The target is a KTSC domain-containing protein.

Target sequence: MNDENTRAPEGQTPARPDIALFPVESNQVKAIGYDSATETLAMQFKHGAGAIYHYPGVTKELHEALMAAESIGKFFGKHIKPLPFTKYAPEPVAETAQQAEEAA

Starting minibinder sequence: SLEEEIEREARRVAERVIRREQEKIRGLMSPEQRREVRERAERIGERLIRERLVPELLKLARISPRKYRQFLEAFELYMRVNFVRVARKIARAQ

Predicted starting complex, target first:
Amino acid sequence: MNDENTRAPEGQTPARPDIALFPVESNQVKAIGYDSATETLAMQFKHGAGAIYHYPGVTKELHEALMAAESIGKFFGKHIKPLPFTKYAPEPVAETAQQAEEAA
Amino acid sequence: SLEEEIEREARRVAERVIRREQEKIRGLMSPEQRREVRERAERIGERLIRERLVPELLKLARISPRKYRQFLEAFELYMRVNFVRVARKIARAQ
Repeated sequence: MNDENTRAPEGQTPARPDIALFPVESNQVKAIGYDSATETLAMQFKHGAGAIYHYPGVTKELHEALMAAESIGKFFGKHIKPLPFTKYAPEPVAETAQQAEEAA
Repeated sequence: SLEEEIEREARRVAERVIRREQEKIRGLMSPEQRREVRERAERIGERLIRERLVPELLKLARISPRKYRQFLEAFELYMRVNFVRVARKIARAQ
């Protein structure tokens, strides 16, 4: 399957891998998660619409260094931001329906 | 209850981390400084357990034991990192 397909969204997006996000203290970053089996780092930022980014190829050691960094934002900019990533919407259709029900 | 079991497990994790990290700063900080670091780390851990950890772990326990362990491991790492940050701040204030 070629990645260059530019079709309009069909109302359903590909499922985001379920990586639990843990809140962190940072001016830029809201939460970070890690799945050691797939070596995938998940990040959510405080600004913007709350999109979730997945960075494959992040070793456990790199994840630990990010969490231990004096500035998570600076470490991200230098060591994580240049890496390949996939961006996901913060509220897939199924999750949005569930959240709307809870808000009621 | 499951909620109480999760709280106990999370507290055991936090206590183990704090004990290990206190051993690392023995001889580098005064007993009073070490006590202050420990008390602050414990307060942060208790708040996180009630406000963040228990709600998420309750959800994950029903869905995926693997994700449950991932989140608990993230908490353990966070506690370790936070302990070091608090210790550094207290040492600089002296």

Every structure and every effect on binding described here is predicted by computation, not measured.

The first candidate carries F71→S in helix 3 of the binder, where F71 rests against target A20 and F22. By the score it is far inferior to the starting design, which remains the incumbent. No reliable pose emerges for the variant. The likely cause is that a small, polar serine cannot cover the nonpolar surface that the phenyl ring occupies.

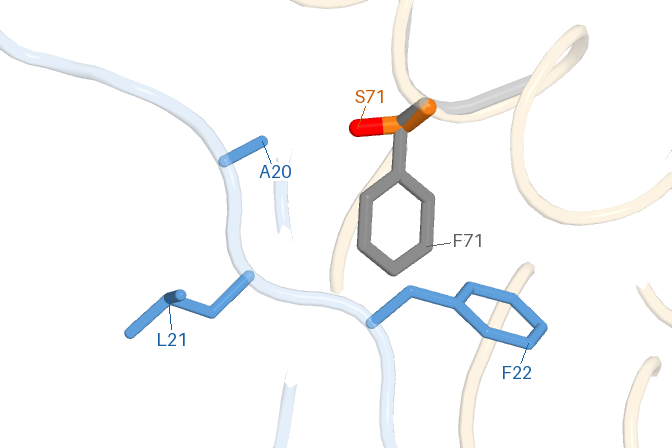
F71→S laid onto the incumbent's pose, with the old side chain in gray, the new one in orange and target A20, L21 and F22 in blue. Throughout, dashed lines are the polar contacts of just the one model drawn; the text counts only contacts that most of the models share.

One turn along the same helix, F75→I replaces another binder ring that touches target F22. This candidate is inferior by the score and is set aside. Its placement on the target is uncertain. Isoleucine keeps the position hydrophobic, so the loss suggests that shape matters too: a branched aliphatic chain may meet the target's ring less well than a broad aromatic one.

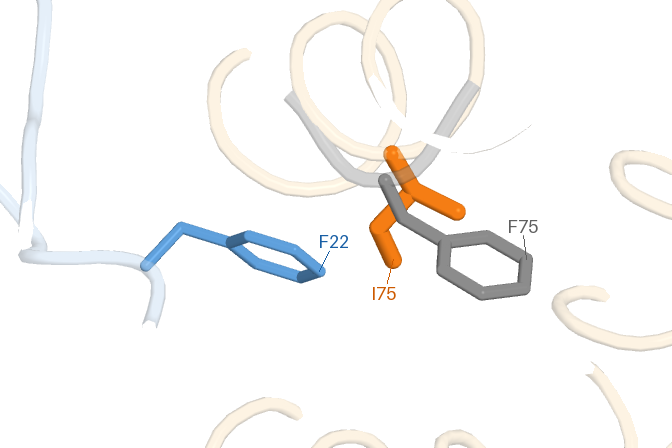
F75→I beside target F22, with the variant superimposed on the incumbent.

F75→W puts a larger ring at that same contact with target F22. The score finds the candidate about level with the incumbent, and F75 stays. Binder W75 still lies against target F22, while binder R85 loses its hydrogen bond to the backbone of target A69. The position appears to have room for a bigger aromatic side chain, with no net benefit from the extra size.

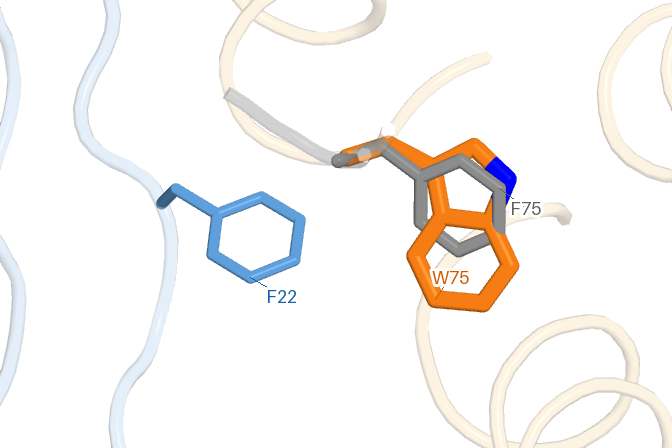
Close-up of F75→W with target F22.

Next is R85→H, toward the end of helix 3, where the binder's arginine donates hydrogen bonds to the backbone of target M67 and A69. The result is inferior by the score, so R85 is retained. The prediction does not settle on a dependable pose. Histidine is shorter than arginine and mostly uncharged, and it probably cannot reach the same carbonyl oxygens at the end of the target's helix.

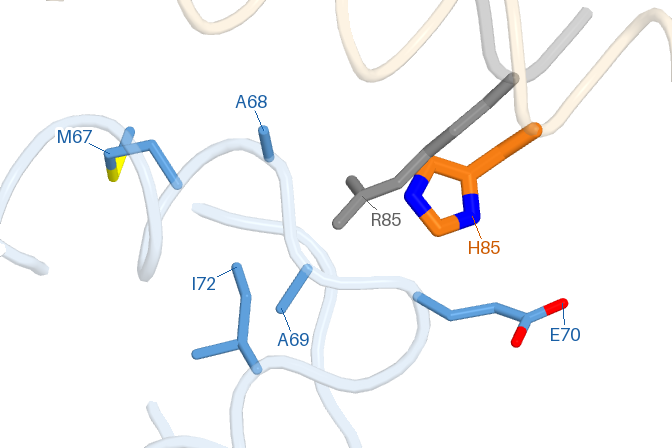
R85→H shown with target M67, A68, A69, E70 and I72.

R85→F exchanges the same arginine, with its bonds to the target backbone at M67 and A69, for a phenyl ring. This candidate is far inferior by the score and is dropped. It yields no trustworthy contacts. A phenylalanine side chain cannot donate a hydrogen bond, and together with the histidine result this points to a need for a long, polar donor here.

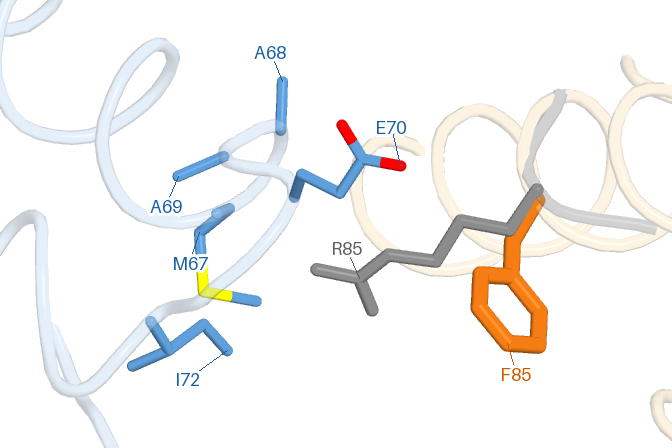
R85→F overlaid on the incumbent's pose, near target M67 through E70 and I72.

In the middle of helix 3, binder Y78 leans on target F22, and the candidate changes it by Y78→D. The score ranks it inferior, leaving the incumbent in place. The bound arrangement becomes uncertain. Aspartate removes the ring and brings a negative charge into the neighborhood of target E25, and either change could account for the loss.

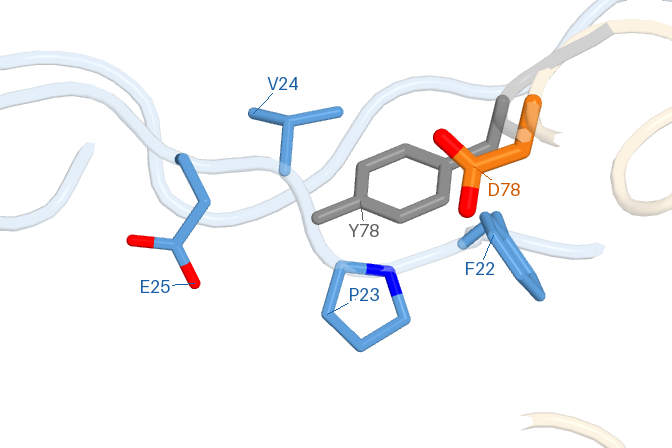
Y78→D with target F22, P23, V24 and E25.

Q70→F alters a helix 3 glutamine that forms a hydrogen bond with target D35, a strand residue. It proves inferior by the score, and the binder keeps Q70. The variant cannot be placed with confidence. A plausible reading is that a bulky nonpolar ring is a poor neighbor for a carboxylate, which it may shield from water without offering a hydrogen bond in return.

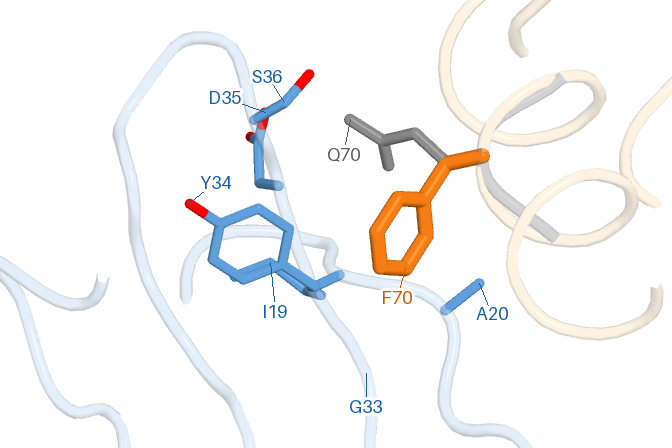
Q70→F laid onto the incumbent's pose, with target residues including I19, A20, Y34 and D35.

Binder L77 sits against E64 and M67 on a target helix, and L77→K gives that position a positive charge. By the score the candidate is far inferior, and it is not carried forward. No convincing pose is found. Although a lysine could in principle pair with target E64, the leucine's role seems to be hydrophobic, covering the methionine and the nonpolar part of the glutamate side chain.

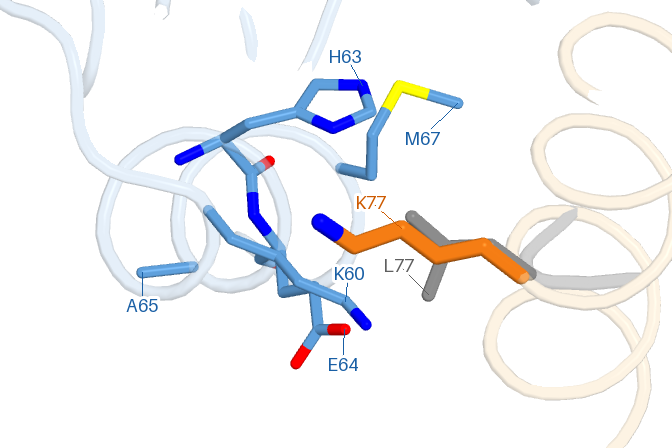
L77→K superimposed on the incumbent, near target K60, H63, E64, A65 and M67.

The following candidate combines L77→K with R88→Y. In the incumbent, L77 contacts target E64 and M67, whereas R88 only grazes target E70. The pair is far inferior by the score, and neither substitution is kept. Again the pose is unreliable. The lysine alone is enough to cause a loss of this kind, so all that can be said of the tyrosine is that it does not rescue the design.

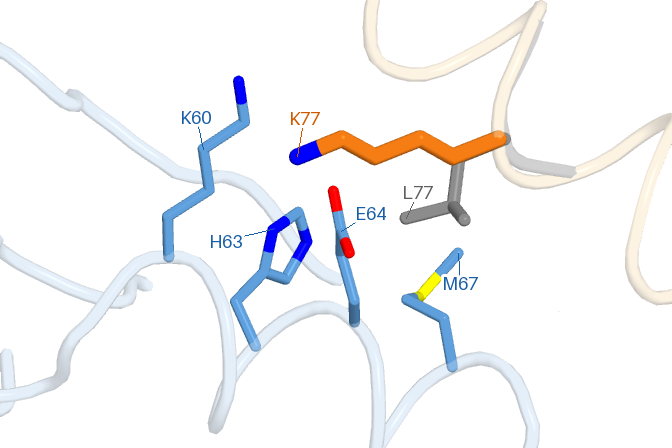
L77→K from the paired substitution, overlaid on the incumbent's pose with target K60, H63, E64 and M67.

K67→L falls near the start of helix 3, where the binder's lysine lies along target D18 and forms a hydrogen bond to its backbone. This candidate is far superior by the score and becomes the incumbent. Binder L67 gives up the hydrogen bond but stays against target D18 and now also meets I19. The predicted gain probably comes from better nonpolar packing on this loop. An acidic residue on the target evidently does not always call for a basic partner.

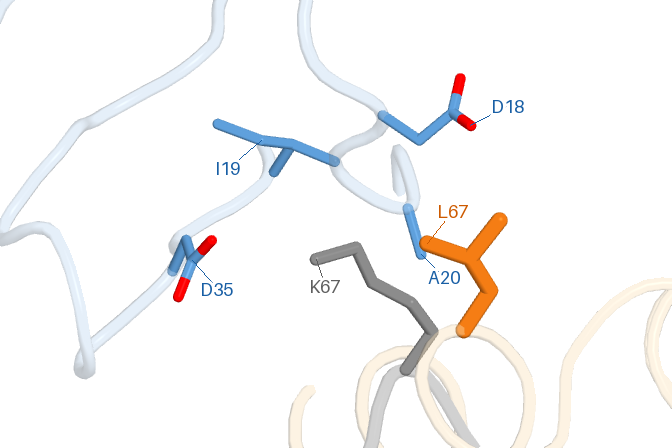
K67→L with target D18, I19, A20 and D35.

With L67 in place, N82→K changes a binder asparagine in helix 3 that has no persistent contact with the target. The score rates the candidate superior, and it takes over as the incumbent. Binder K82 forms a salt bridge with target E25. The longer, positively charged side chain likely reaches a carboxylate that asparagine cannot hold, extending the interface along the target's loop.

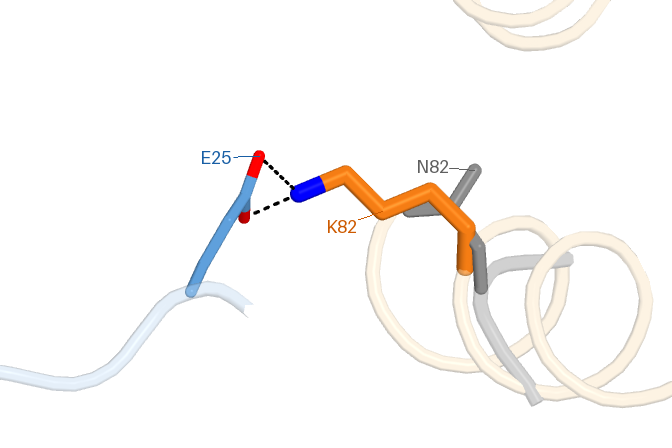
Close-up of N82→K and target E25.

In helix 2 of the binder, L48 makes only glancing contact with target F22, and the candidate carries L48→Y. It is essentially tied with the incumbent by the score, so L48 remains. Binder Y48 does settle against target F22, but binder L53 loses its contact with that ring, and binder R85 loses a hydrogen bond that it makes in the incumbent to the backbone of target A68. The new contact and the lost ones may simply cancel.

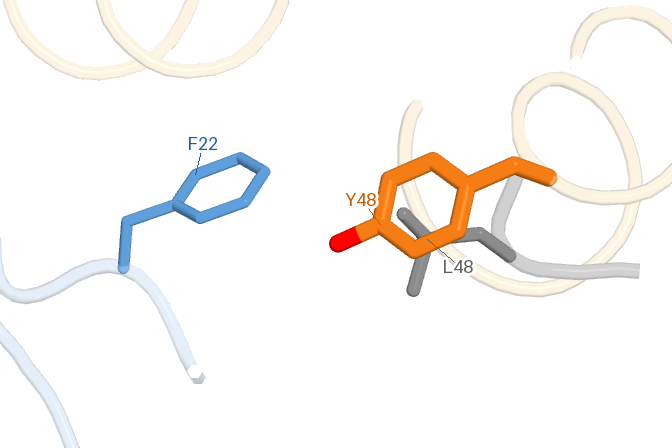
L48→Y next to target F22.

L77→K is now applied to the design containing L67 and K82, where the binder's L77 still touches target E64 and M67. The outcome is far inferior by the score, and the incumbent stands. The complex has no dependable pose. Gains elsewhere on the interface apparently cannot make up for placing a charge on this hydrophobic contact.

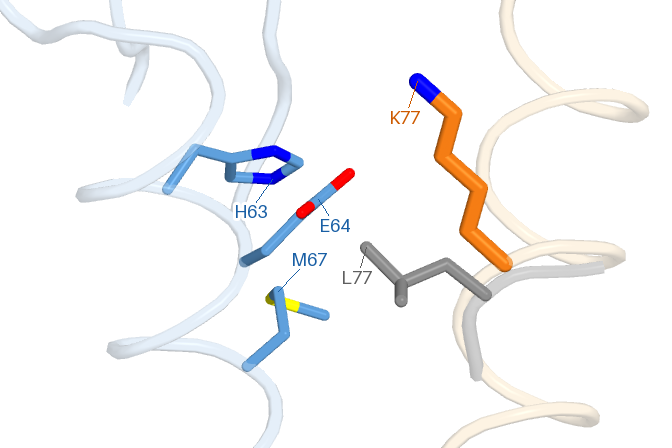
L77→K with target H63, E64 and M67.

Two binder substitutions come together in L67→M and F71→V. In the current incumbent, L67 touches target D18, I19 and A20, and F71 spans target A20, L21, F22 and P23. By the score this candidate is far inferior, and it is discarded. The pose shifts, with binder M67 touching target D18 and A20 but not I19, and binder V71 reaching only target F22. Loss of the ring is a reasonable suspect given the earlier serine result, although the methionine's share cannot be separated out.

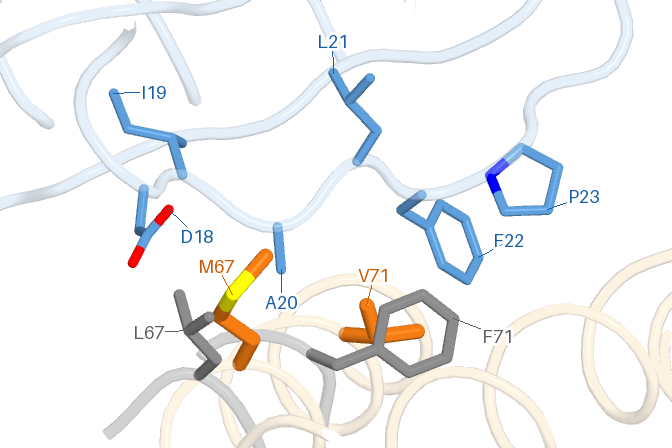
F71→V and L67→M along target residues D18 through P23.

Y78→R and K82→Y change a binder ring that rests on target F22 and the lysine that pairs with target E25. The combination is far inferior by the score and is not adopted. Binder R78 still touches target F22, but Y82 finds no lasting partner, so the salt bridge is gone. Binder L53 also leaves target F22, and binder R85 loses its bond to the backbone of target A68. These losses probably add up, and neither substitution can be blamed alone.

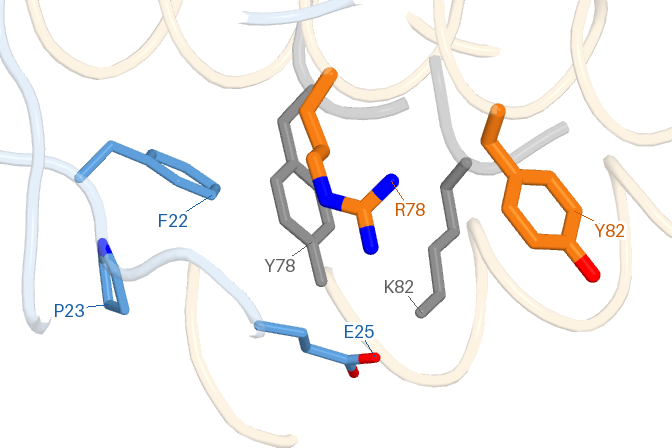
Y78→R and K82→Y with target F22, P23 and E25.

Another candidate pairs L53→V in helix 2 with Y78→F in helix 3. Both of the original binder residues contact target F22. It is superior by the score, and both substitutions pass into the new incumbent. Binder V53 and F78 each keep the contact with target F22, and F78 also lies against target E25. Slightly smaller side chains may fit more snugly around the target's ring, but the credit belongs to the pair.

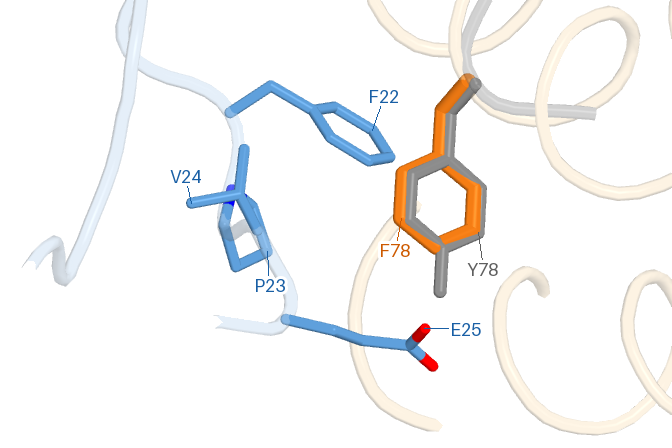
Y78→F shown with target F22, P23, V24 and E25.

E36→R is tried together with F78→Y. Binder E36, in helix 2, makes no regular contact with the target, while F78 touches target F22 and E25. The score is about unchanged, and the incumbent is kept. Binder R36 also lacks a steady contact, and Y78 stays on target F22 and forms a hydrogen bond to E25 as the pose shifts. This suggests that either ring can serve at position 78, though the second substitution and the movement blur the comparison.

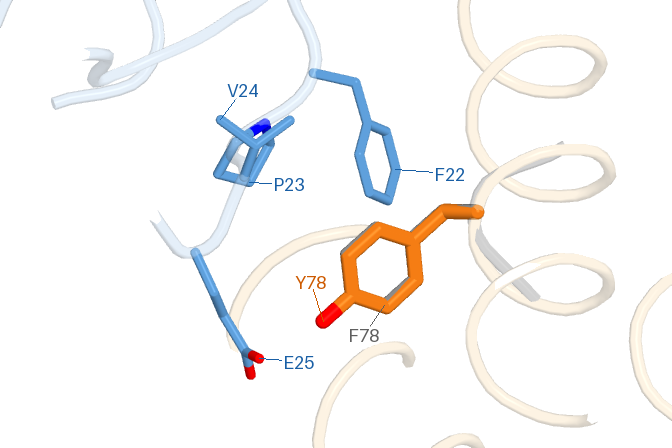
F78→Y alongside target residues F22 through E25.

F75→Y and K82→Y place tyrosines at a binder contact with target F22 and at the salt bridge to target E25. The candidate comes out far inferior by the score, and both are rejected. Binder Y75 keeps its hold on target F22, whereas Y82 has no stable contact. The missing salt bridge is the likelier cause, in line with the earlier gain from lysine, but a cost from the new hydroxyl at position 75 is not excluded.

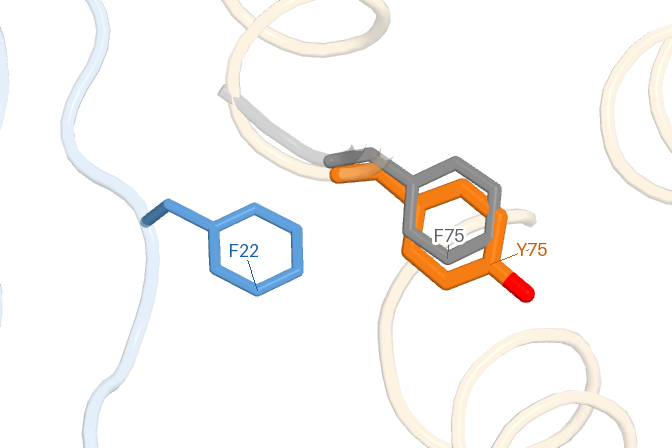
F75→Y beside target F22.

R66→Y is combined with F75→Y. Binder R66 forms a salt bridge with target D35 and a hydrogen bond to the backbone of target D18, and binder F75 touches target F22. By the score the pair is inferior, so the incumbent is unchanged. Binder Y66 lies against target D35 and forms a hydrogen bond to it, but the charge pairing and the bond to D18 are lost. Binder Y75 remains on target F22. A neutral hydroxyl may be a poorer partner for the aspartate than arginine is, although neither substitution is tested alone.

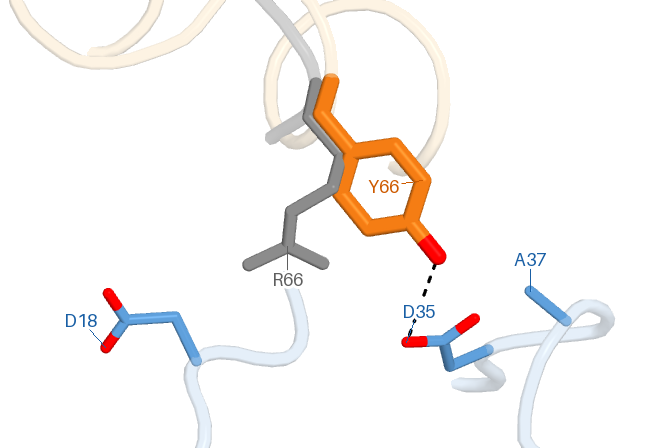
R66→Y with target D18, D35 and A37.

The best design of the series carries L53→V, K67→L, Y78→F and N82→K. It is far superior to the starting design by the score, and its interface is predicted with confidence.

Final sequence: SLEEEIEREARRVAERVIRREQEKIRGLMSPEQRREVRERAERIGERLIRERVVPELLKLARISPRLYRQFLEAFELFMRVKFVRVARKIARAQ

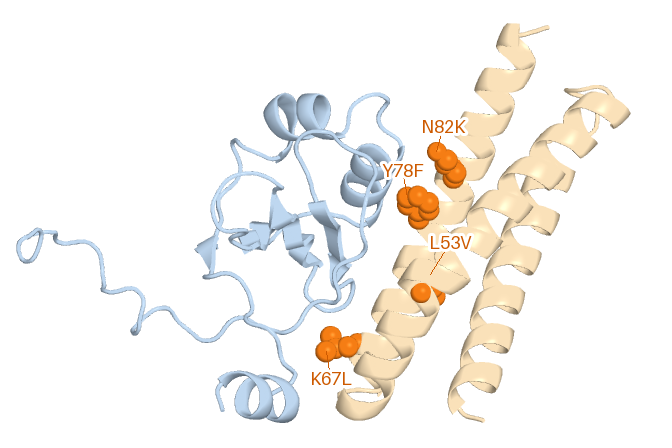
The whole final complex, with the target in pale blue, the binder in pale orange and the side chains that differ from the start as orange spheres.

The predictions favor a binder that surrounds target F22 with nonpolar side chains, mostly from helix 3. Binder F71, A74, F75 and F78 do this together with V53 from helix 2, while binder R52 rests on target P23. Aromatic rings are preferred at binder positions 71, 75 and 78, with tryptophan tolerated at 75 and tyrosine apparently acceptable at 78. Further nonpolar contacts flank this center: binder L67 on target D18 and I19, and binder L77 and V81 on the target helix that bears E64, M67 and A68.

Around the edge, the modelled interface favors long, positively charged side chains. Binder R66 pairs with target D35, K82 with target E25 and R80, which is never varied, with target E64. Hydrogen-bonding side chains suit binder positions 70 and 85, where the final design's glutamine and arginine reach the target backbone at A20 and A69, respectively.

The predictions disfavor a small residue at binder position 71, isoleucine at 75, lysine at 77, aspartate at 78, phenylalanine at 70, and histidine or phenylalanine at 85. Candidates that trade the salt bridge at 66 or 82 for a tyrosine also fare worse, though each carries a second substitution. Positive charge is expected to help binding where it can reach a target carboxylate from the rim, while the packed positions 67 and 77 are better served by leucine, even with an acidic target residue next to each.